A minibinder against an Enterobacterales DUF3757 protein

The target is a DUF3757 domain-containing protein from Enterobacterales: MKKAFTFIAAAMLFSSNVHADQKEKDTEHCPQLDKITEVGTGVYRASGNNGEWIGTTQDALLKSNKIHSFNSASILQENSSSPMKFQNCSYNLGRGKQVQLRFTLNNSQDYTVKTVGKHWQKGPGPFGLTEYFCENTSPENCEFTIVK

The starting design is a helical minibinder of 75 residues: MSDFEEELEKMSDEELLAVLEVMNKRGMSSSKAAQELKERLARVPSSSVSPELYQRMDNLIDAEWEAFRERRRRQ

Folding the sequences together gives this model.
């Protein structure tokens, strides 16, 4: 009887895809909760791959407030031929408050985006526009690519 | 008339220019609200909007967004 060595060799060759398949350098996602720092009262920051996340609370009390959960991410599109504009990643704070983090690309360059992954839904958005929204998932699943 | 539309009715031309600038930056130029602002401001001279006023109107737009999300969740 012949040995099935061909079967083993073929499997090992195709298993090597781990070292070549990573995300594009232009991919961003909503920051995980433990990566967001309150750097001043009511001011929240996190690092992105090619920029920075910044949000400021609208709460007039201006007291320190802990991020408790991720709410959702939002992208707008004016019509089916328009570029998509990233809006925010929204987080719930204590006392029923929220903060929206915005992504600023390095050197404050203008940018547009495309959704990445299966966690984005499309539907009617505010102002009668199309929204792509990402909710009921971990913030790192709300991925998008930067289109300069 | 929505609460957002009622707020716009009370704003000065300078404030409305700031709202329109925010809406253009965020990709909302074709919205009904942005088109109505363009008509209303057609004869108003262009002027620079202070960063502080821009930020206030940017926050107003985010507040409307949160209101929209809340309404959607109630359905």
């Amino acid at each position: 009887m012949k040995k099935a060595f061909t079967f083993i060799a073929a499997a090992m060759l195709f298993s090597s895809n781990v070292h070549a398949d990573q995300k594009e350098k232009d991919t961003e996602h909503c920051p995980q909760l433990d990566k967001i720092t309150e750097v001043g009262t009511g001011v929240y920051r996190a690092s992105g791959n090619n920029g920075e996340w910044i949000g400021t609370t609208q709460d007039a009390l201006l007291k320190s407030n802990k991020i408790h959960s991720f709410n959702s991410a939002s992208i707008l599109q004016e019509n089916s031929s328009s570029p998509m504009k990233f809006q925010n990643c929204s987080y719930n704070l204590g006392r029923g408050k929220q903060v929206q983090l915005r992504f600023t690309l390095n050197n404050s360059q203008d940018y547009t985006v495309k959704t990445v992954g299966k966690h984005w839904q499309k539907g009617p958005g505010p102002f009668g526009l199309t929204e792509y929204f990402c909710e009921n998932t971990s913030p790192e699943n709300c991925e998008f690519t930067i289109v300069k | 008339m929505s609460d957002f539309e009622e707020e716009l009715e009370k704003m000065s031309d300078e404030e409305l220019l700031a709202v329109l600038e925010v809406m253009n930056k965020r990709g909302m130029s074709s919205s009904k609200a942005a088109q109505e602002l363009k008509e209303r401001l057609a004869r108003v001279p262009s002027s620079s909007v202070s960063p502080e006023l821009y930020q206030r109107m940017d926050n107003l737009i985010d507040a409307e967004w949160e209101a929209f999300r809340e309404r959607r969740r109630r359905q």

The site is mostly β-strand. On one side the target offers nonpolar surface at L76, L129 and the G125-P126-F127 stretch, with E78 in a nearby loop. The rest is largely polar and includes S72, S74, Q87, N88, S90, Q98, Q100, R102 and E131. The binder lays helix 4 against these strands, while the end of helix 2 and the following loop reach the target's Q87, E78 and F127.

All structures here are modelled, and every gain or loss in binding is a computed estimate rather than a laboratory measurement. Each round alters the best design so far, called the reference, and is compared with it. Changes are always in the binder, and each contact is given with the binder's residue first and the target's second.

Round 1. S29Q+A63K gives weaker predicted binding, so the starting design remains the reference. In the loop, S29 makes a backbone hydrogen bond to the target's E78, whereas glutamine only grazes that residue. On helix 4, A63 brushes the target's Q58, and lysine finds no lasting partner. The S31 contact with F127 also goes, as do the hydrogen bonds from W65 to E131 and from R69 to S74. A disturbed loop is a plausible cause, but the two changes cannot be judged separately.

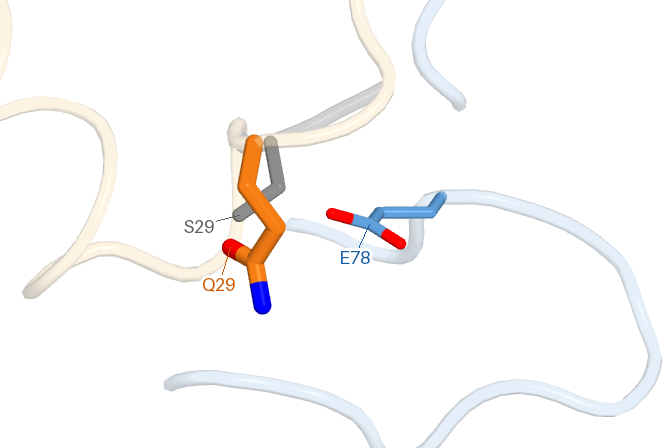
S29Q beside the target's E78, with the old side chain in gray, the new one in orange and the target in blue. These views use one predicted model apiece and draw its polar contacts as dashes; the description keeps to bonds found in a majority of the models.

Round 2. With N24F, on helix 2, the design is expected to be a stronger binder and becomes the reference. Neither asparagine nor phenylalanine holds a contact with the target here. The difference appears a few residues along, where S29 gains a further hydrogen bond to E78. The ring may help settle the helix and the loop after it, though the contacts do not establish how.

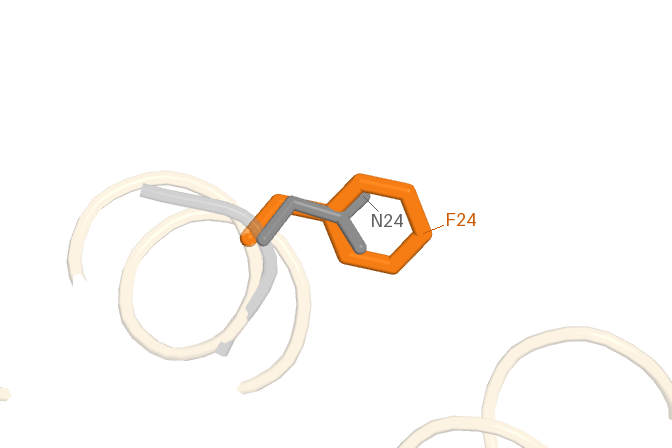
N24F, with no target residue near enough to draw.

Round 3. L20I+W65F is computed to be favorable, and both changes are carried forward. Position 20, on helix 2, stays clear of the target with either side chain. On helix 4, W65 lies against the target's S74, L76, Q87, P126 and F127, and hydrogen bonds to S74 and E131. Phenylalanine gives up those bonds but covers the same residues. Further up the helix, Q55 and N59 gain hydrogen bonds to T56, and D58 comes to rest against R102 as R26 stops doing so. The smaller ring may let the helix seat better, although L20I could share the credit.

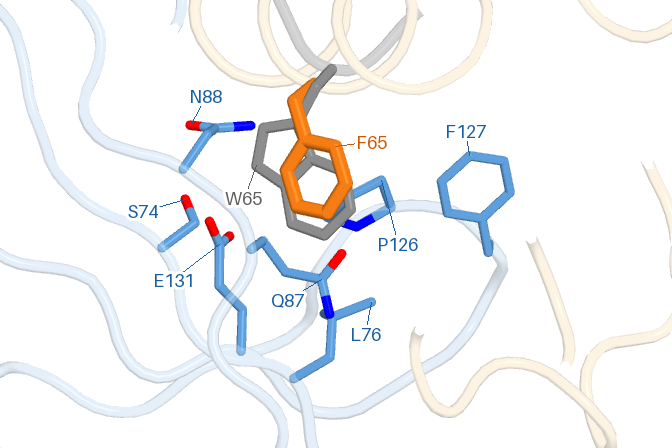
W65F among the target's S74, L76, Q87, N88, P126, F127 and E131.

Round 4. Predicted binding is weaker with S30A, which is dropped. This loop serine hydrogen bonds to the target's E78 through both backbone and side chain, while alanine merely touches it. M28 picks up a backbone bond to E78, and R69 loses its bond to S74. A hydroxyl is a good partner for a carboxylate, and the substitute backbone bond apparently does not make up for its removal.

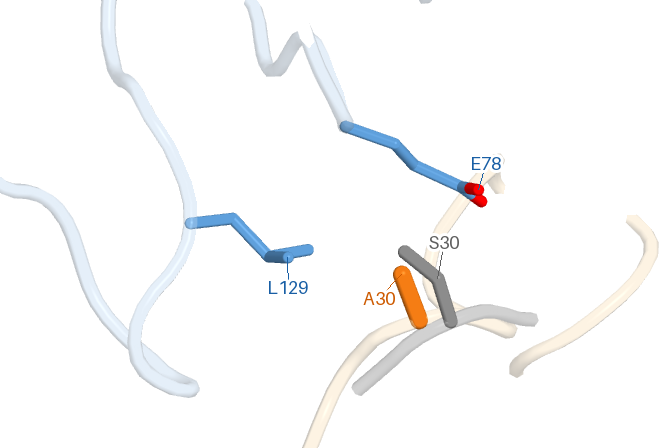
S30A with the target's E78 and L129.

Round 5. E66I, on helix 4, is computed to be unfavorable and is not kept. The glutamate lies along the target's Q98 and Q100 and hydrogen bonds to N71, S90 and Q100. Isoleucine still meets the glutamines but cannot bond to these amides and hydroxyls, which probably explains the result. The salt bridge from D58 to R102 and the bond from R69 to S74 also disappear, while R73 gains a salt bridge to E135.

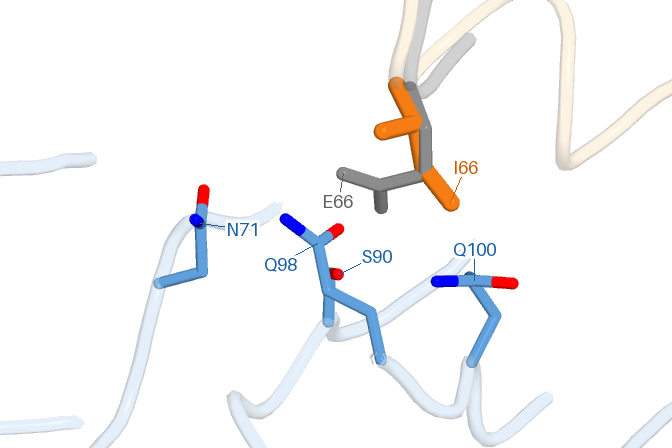
E66I facing the target's N71, S90, Q98 and Q100.

Round 6. F68S makes predicted binding much weaker, and the reference stands. F68, on helix 4, spreads over the target's P124, G125 and P126, where proline rings and a bare glycine backbone suit a flat aromatic partner. Serine reaches only P126. Contacts fall away along the helix, from Q55 to T56, D62 to N88 and R69 to S74, although R73 again pairs with E135. The ring seems to hold this end of the helix in place.

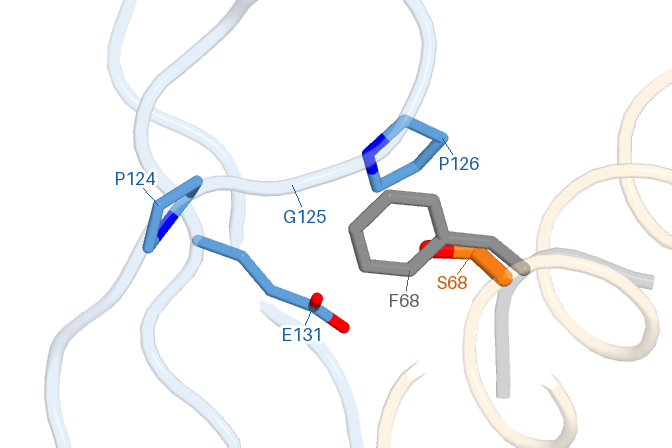
F68S beside the target's P124, G125, P126 and E131.

Round 7. F68Q is expected to give a weaker binder and is set aside. Glutamine keeps contact with the target's G125 and P126 and hydrogen bonds to the backbone of P124. However, N59 loses its bond to T56, D62 its close fit with N88, and F65 its contact with F127. The penalty is smaller than with serine, which suggests that covering this surface matters and that an aromatic ring does it best of the three.

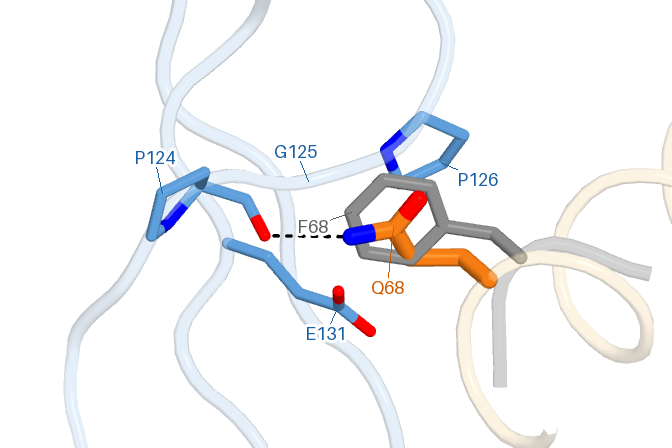
F68Q with the target's P124, G125, P126 and E131.

Round 8. S31A is computed to be strongly unfavorable, so serine stays. In the reference this loop residue sits against the target's F127, but alanine has no persistent contact. R26 loses a hydrogen bond to Q87, Q55 its bond to T56 and D58 its close fit with R102, while D62 gains a backbone bond to Q100. That is a wide disturbance for one hydroxyl. Serine may help shape the loop, but the contacts alone do not account for the size of the effect.

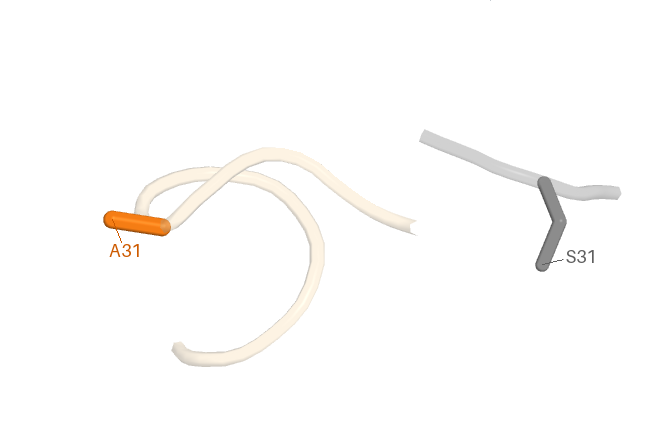
S31A, with the old binder superimposed on the new pose and no target residue near enough to draw.

Round 9. For I61F, on helix 4, predicted binding is weaker, and the change is discarded. Both side chains touch the target's F127, but with the larger one M23 loses F127, M28 loses L76 and R26 loses a hydrogen bond to Q87. D62 gains a backbone bond to Q100. Several binder side chains already surround the target's F127, so the extra bulk probably crowds its neighbors off the surface.

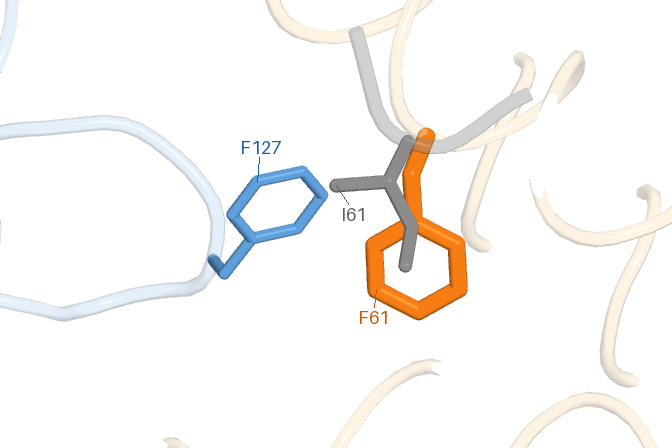
I61F next to the target's F127.

Round 10. D58M is expected to be a much weaker binder and does not replace the reference. The aspartate, on helix 4, both leans against the target's R102 and forms a salt bridge with it. Methionine preserves the touch without the charge. The bonds from Q55 to T56 and R69 to S74 go too, while K25 gains a salt bridge to D110. Nonpolar contact appears to be a poor substitute for pairing with this arginine.

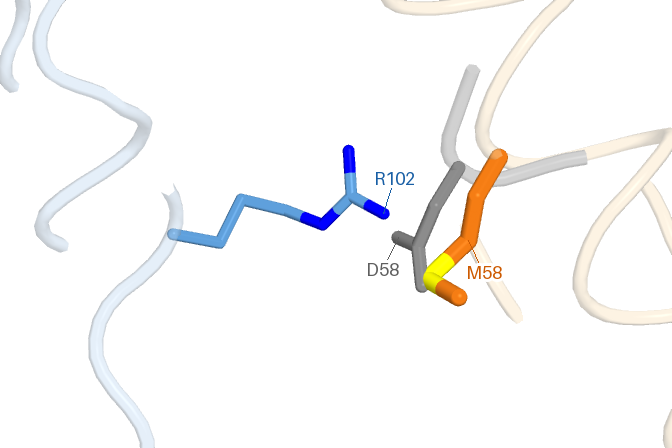
D58M beside the target's R102.

Round 11. F65Y weakens predicted binding, and phenylalanine is retained. Tyrosine adds a hydrogen bond to the target's S74 and still meets L76, Q87 and P126, but no longer F127. Nearby, D62 shifts its packing from N88 to R102, E66 eases away from Q100 and F68 loses P124. Both tryptophan and tyrosine bond to S74, yet neither design outdoes its phenylalanine counterpart, so fit seems to count for more here than a polar group.

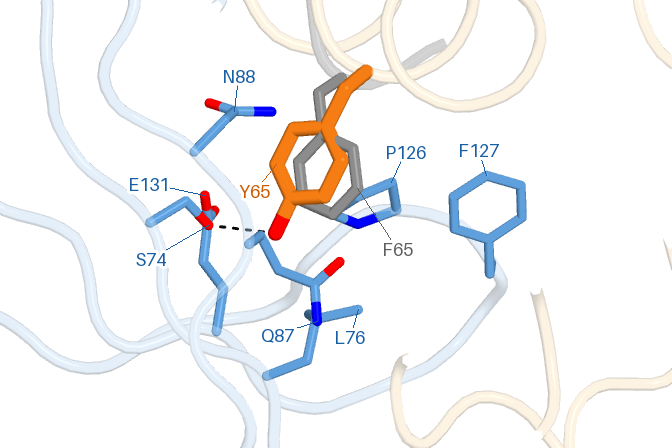
F65Y among the target's S74, L76, Q87, N88, P126, F127 and E131.

Round 12. With D62S, predicted binding is far weaker, and the reference is unchanged. D62, one helical turn from D58, forms a salt bridge with the target's R102, hydrogen bonds to N88 and lies against N88 and Q100. Serine hydrogen bonds to Q100 and R102 but has no charge. D58 loosens against R102, Q55 loses T56, and N59 trades T56 for the target's Q58, while S30 moves closer against E78. Neutral hydrogen bonds seem unable to replace the ion pair.

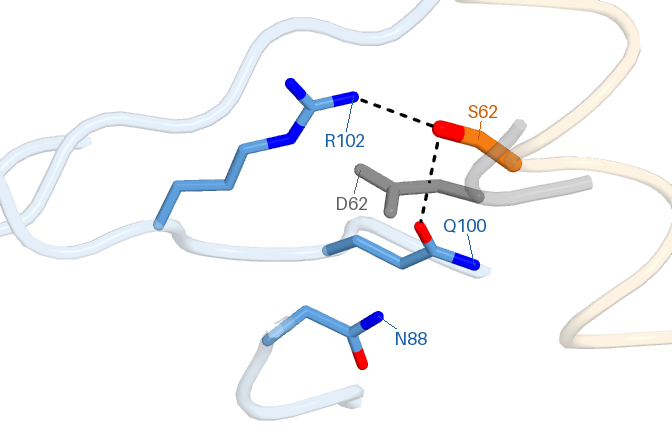
D62S facing the target's N88, Q100 and R102.

Round 13. D62Q is computed to be highly unfavorable and is dropped. Glutamine keeps the hydrogen bond to the target's N88 and the contact with Q100, but not the salt bridge to R102. Again D58 loosens, Q55 loses T56 and N59 bonds to Q58; R26 also loses a bond to Q87. Since a short and a long neutral side chain fare similarly, the missing charge is the likeliest cause.

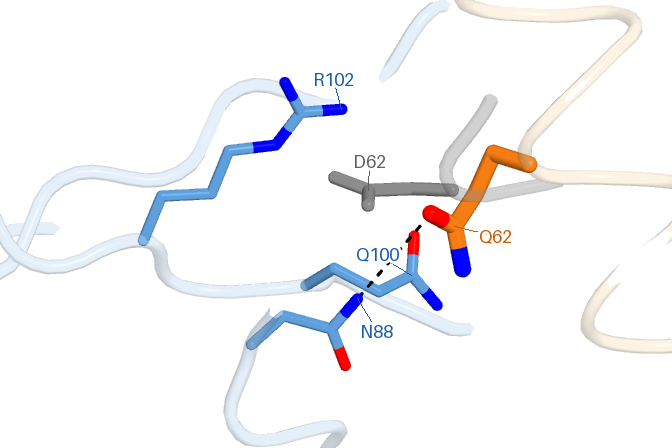
D62Q with the target's N88, Q100 and R102.

Round 14. D58G gives much weaker predicted binding, so aspartate stays. Glycine leaves the target's R102 altogether, and the binder's R26, itself positive, moves against that arginine and loses a bond to Q87. Q55 and N59 both let go of T56, while K25 pairs with D110 and F65 touches E131. Glycine may also loosen the helix, but what it shares with methionine is the loss of the salt bridge.

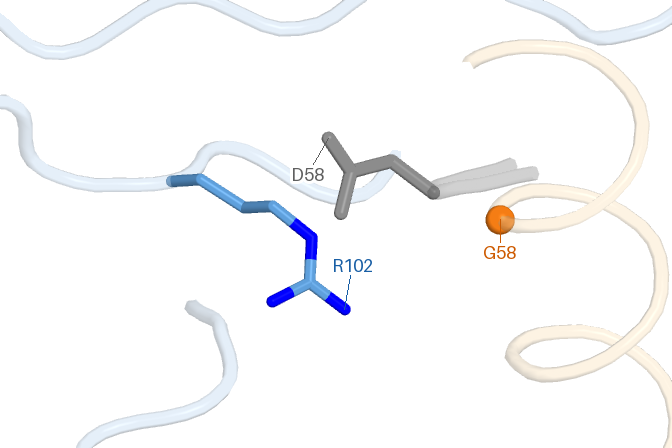
D58G near the target's R102.

Round 15. E21K, on helix 2, is expected to make a stronger binder, and this design becomes the reference. Neither side chain engages the target consistently, and the only new contact is a distant hydrogen bond from E66 to Q98. Reversing the charge could alter interactions within the binder or longer-range electrostatics, but the contacts leave the gain unexplained.

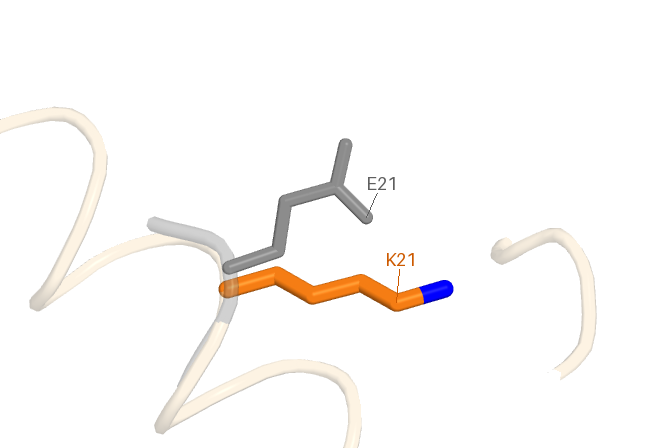
E21K, with no target residue close enough to show.

Round 16. R26Q+D62N is computed to be unfavorable, and neither change is kept. R26, at the end of helix 2, bonds to the target's Q87 but puts a positive charge near R102. Glutamine removes that repulsion, keeps the Q87 bonds, touches R102 and adds a bond to the backbone of F86. Asparagine at 62 retains N88 and Q100 but reduces the R102 salt bridge to a hydrogen bond. N59 loses its bond to R102, and E66 loses its bond to Q98 and its close fit with Q100. The result fits a need for charge at 62, though R26Q is not tested alone.

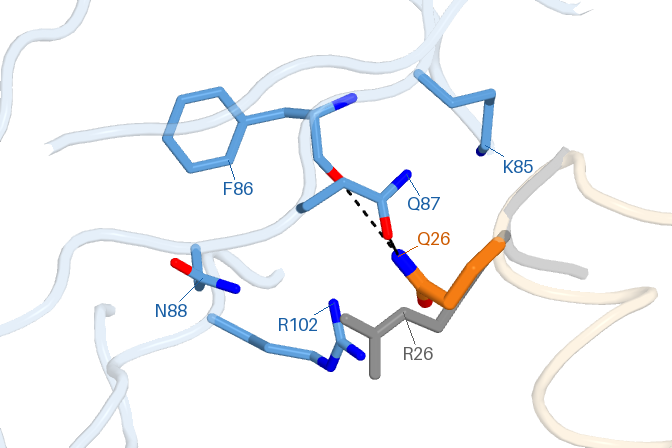
R26Q with the target's K85, F86, Q87, N88 and R102.

Round 17. K32R, on helix 3, leaves predicted binding far weaker and is discarded. Neither residue has a lasting target contact, yet the binder shifts on the site. F4 and M23 give way to K21 and F24 against the target's F127, R26 loses its backbone bond to Q87, and D62 gains one to Q100. The shift probably underlies the loss, but the contacts do not show why so conservative a change causes it.

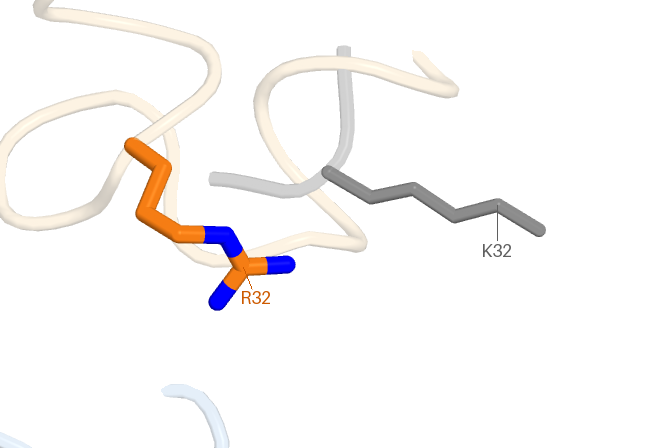
K32R, with the old binder overlaid on the new pose and no target residue close enough to show.

The best design is the one from round 15, carrying L20I+E21K+N24F+W65F. Its modelled interface is confident, and its predicted binding is much stronger than that of the start. Its sequence is: MSDFEEELEKMSDEELLAVIKVMFKRGMSSSKAAQELKERLARVPSSSVSPELYQRMDNLIDAEFEAFRERRRRQ

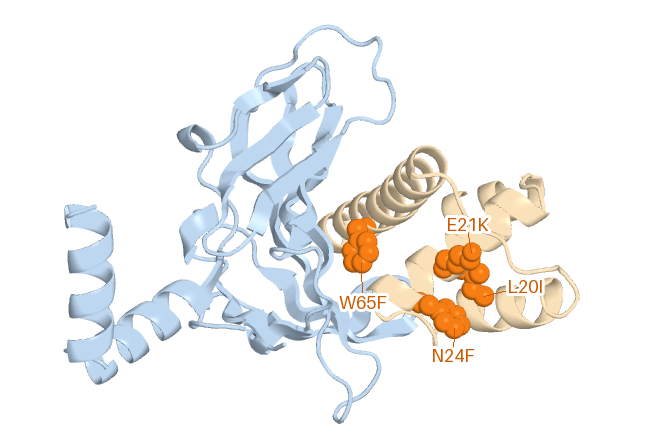
The whole final complex, with the target in pale blue, the binder in pale orange and the side chains that differ from the start as orange spheres.

Against this target, the predictions favor negative charge facing R102, supplied by the binder's D58 and D62. Every design that removes either charge fares worse, even when hydrogen bonds remain. They also favor glutamate at binder position 66 for the target's N71, S90, Q98 and Q100, and serines at binder positions 30 and 31, against E78 and F127 respectively. The binder's R26, R69 and R72 add polar contacts in the model, but none is tested on its own.

On the nonpolar side, the predictions favor phenylalanine at binder position 65, against the target's L76, P126 and F127, and another at 68, over P124 to P126. Isoleucine suits binder position 61, where it shares the target's F127 with F4, M23 and M28. They argue against extra bulk at 61, an added hydroxyl at 65, polar replacements at 68 and a hydrophobic one at 66. Binder positions without target contacts matter too: F24 and K21 each strengthen predicted binding, while arginine in place of K32 greatly weakens it.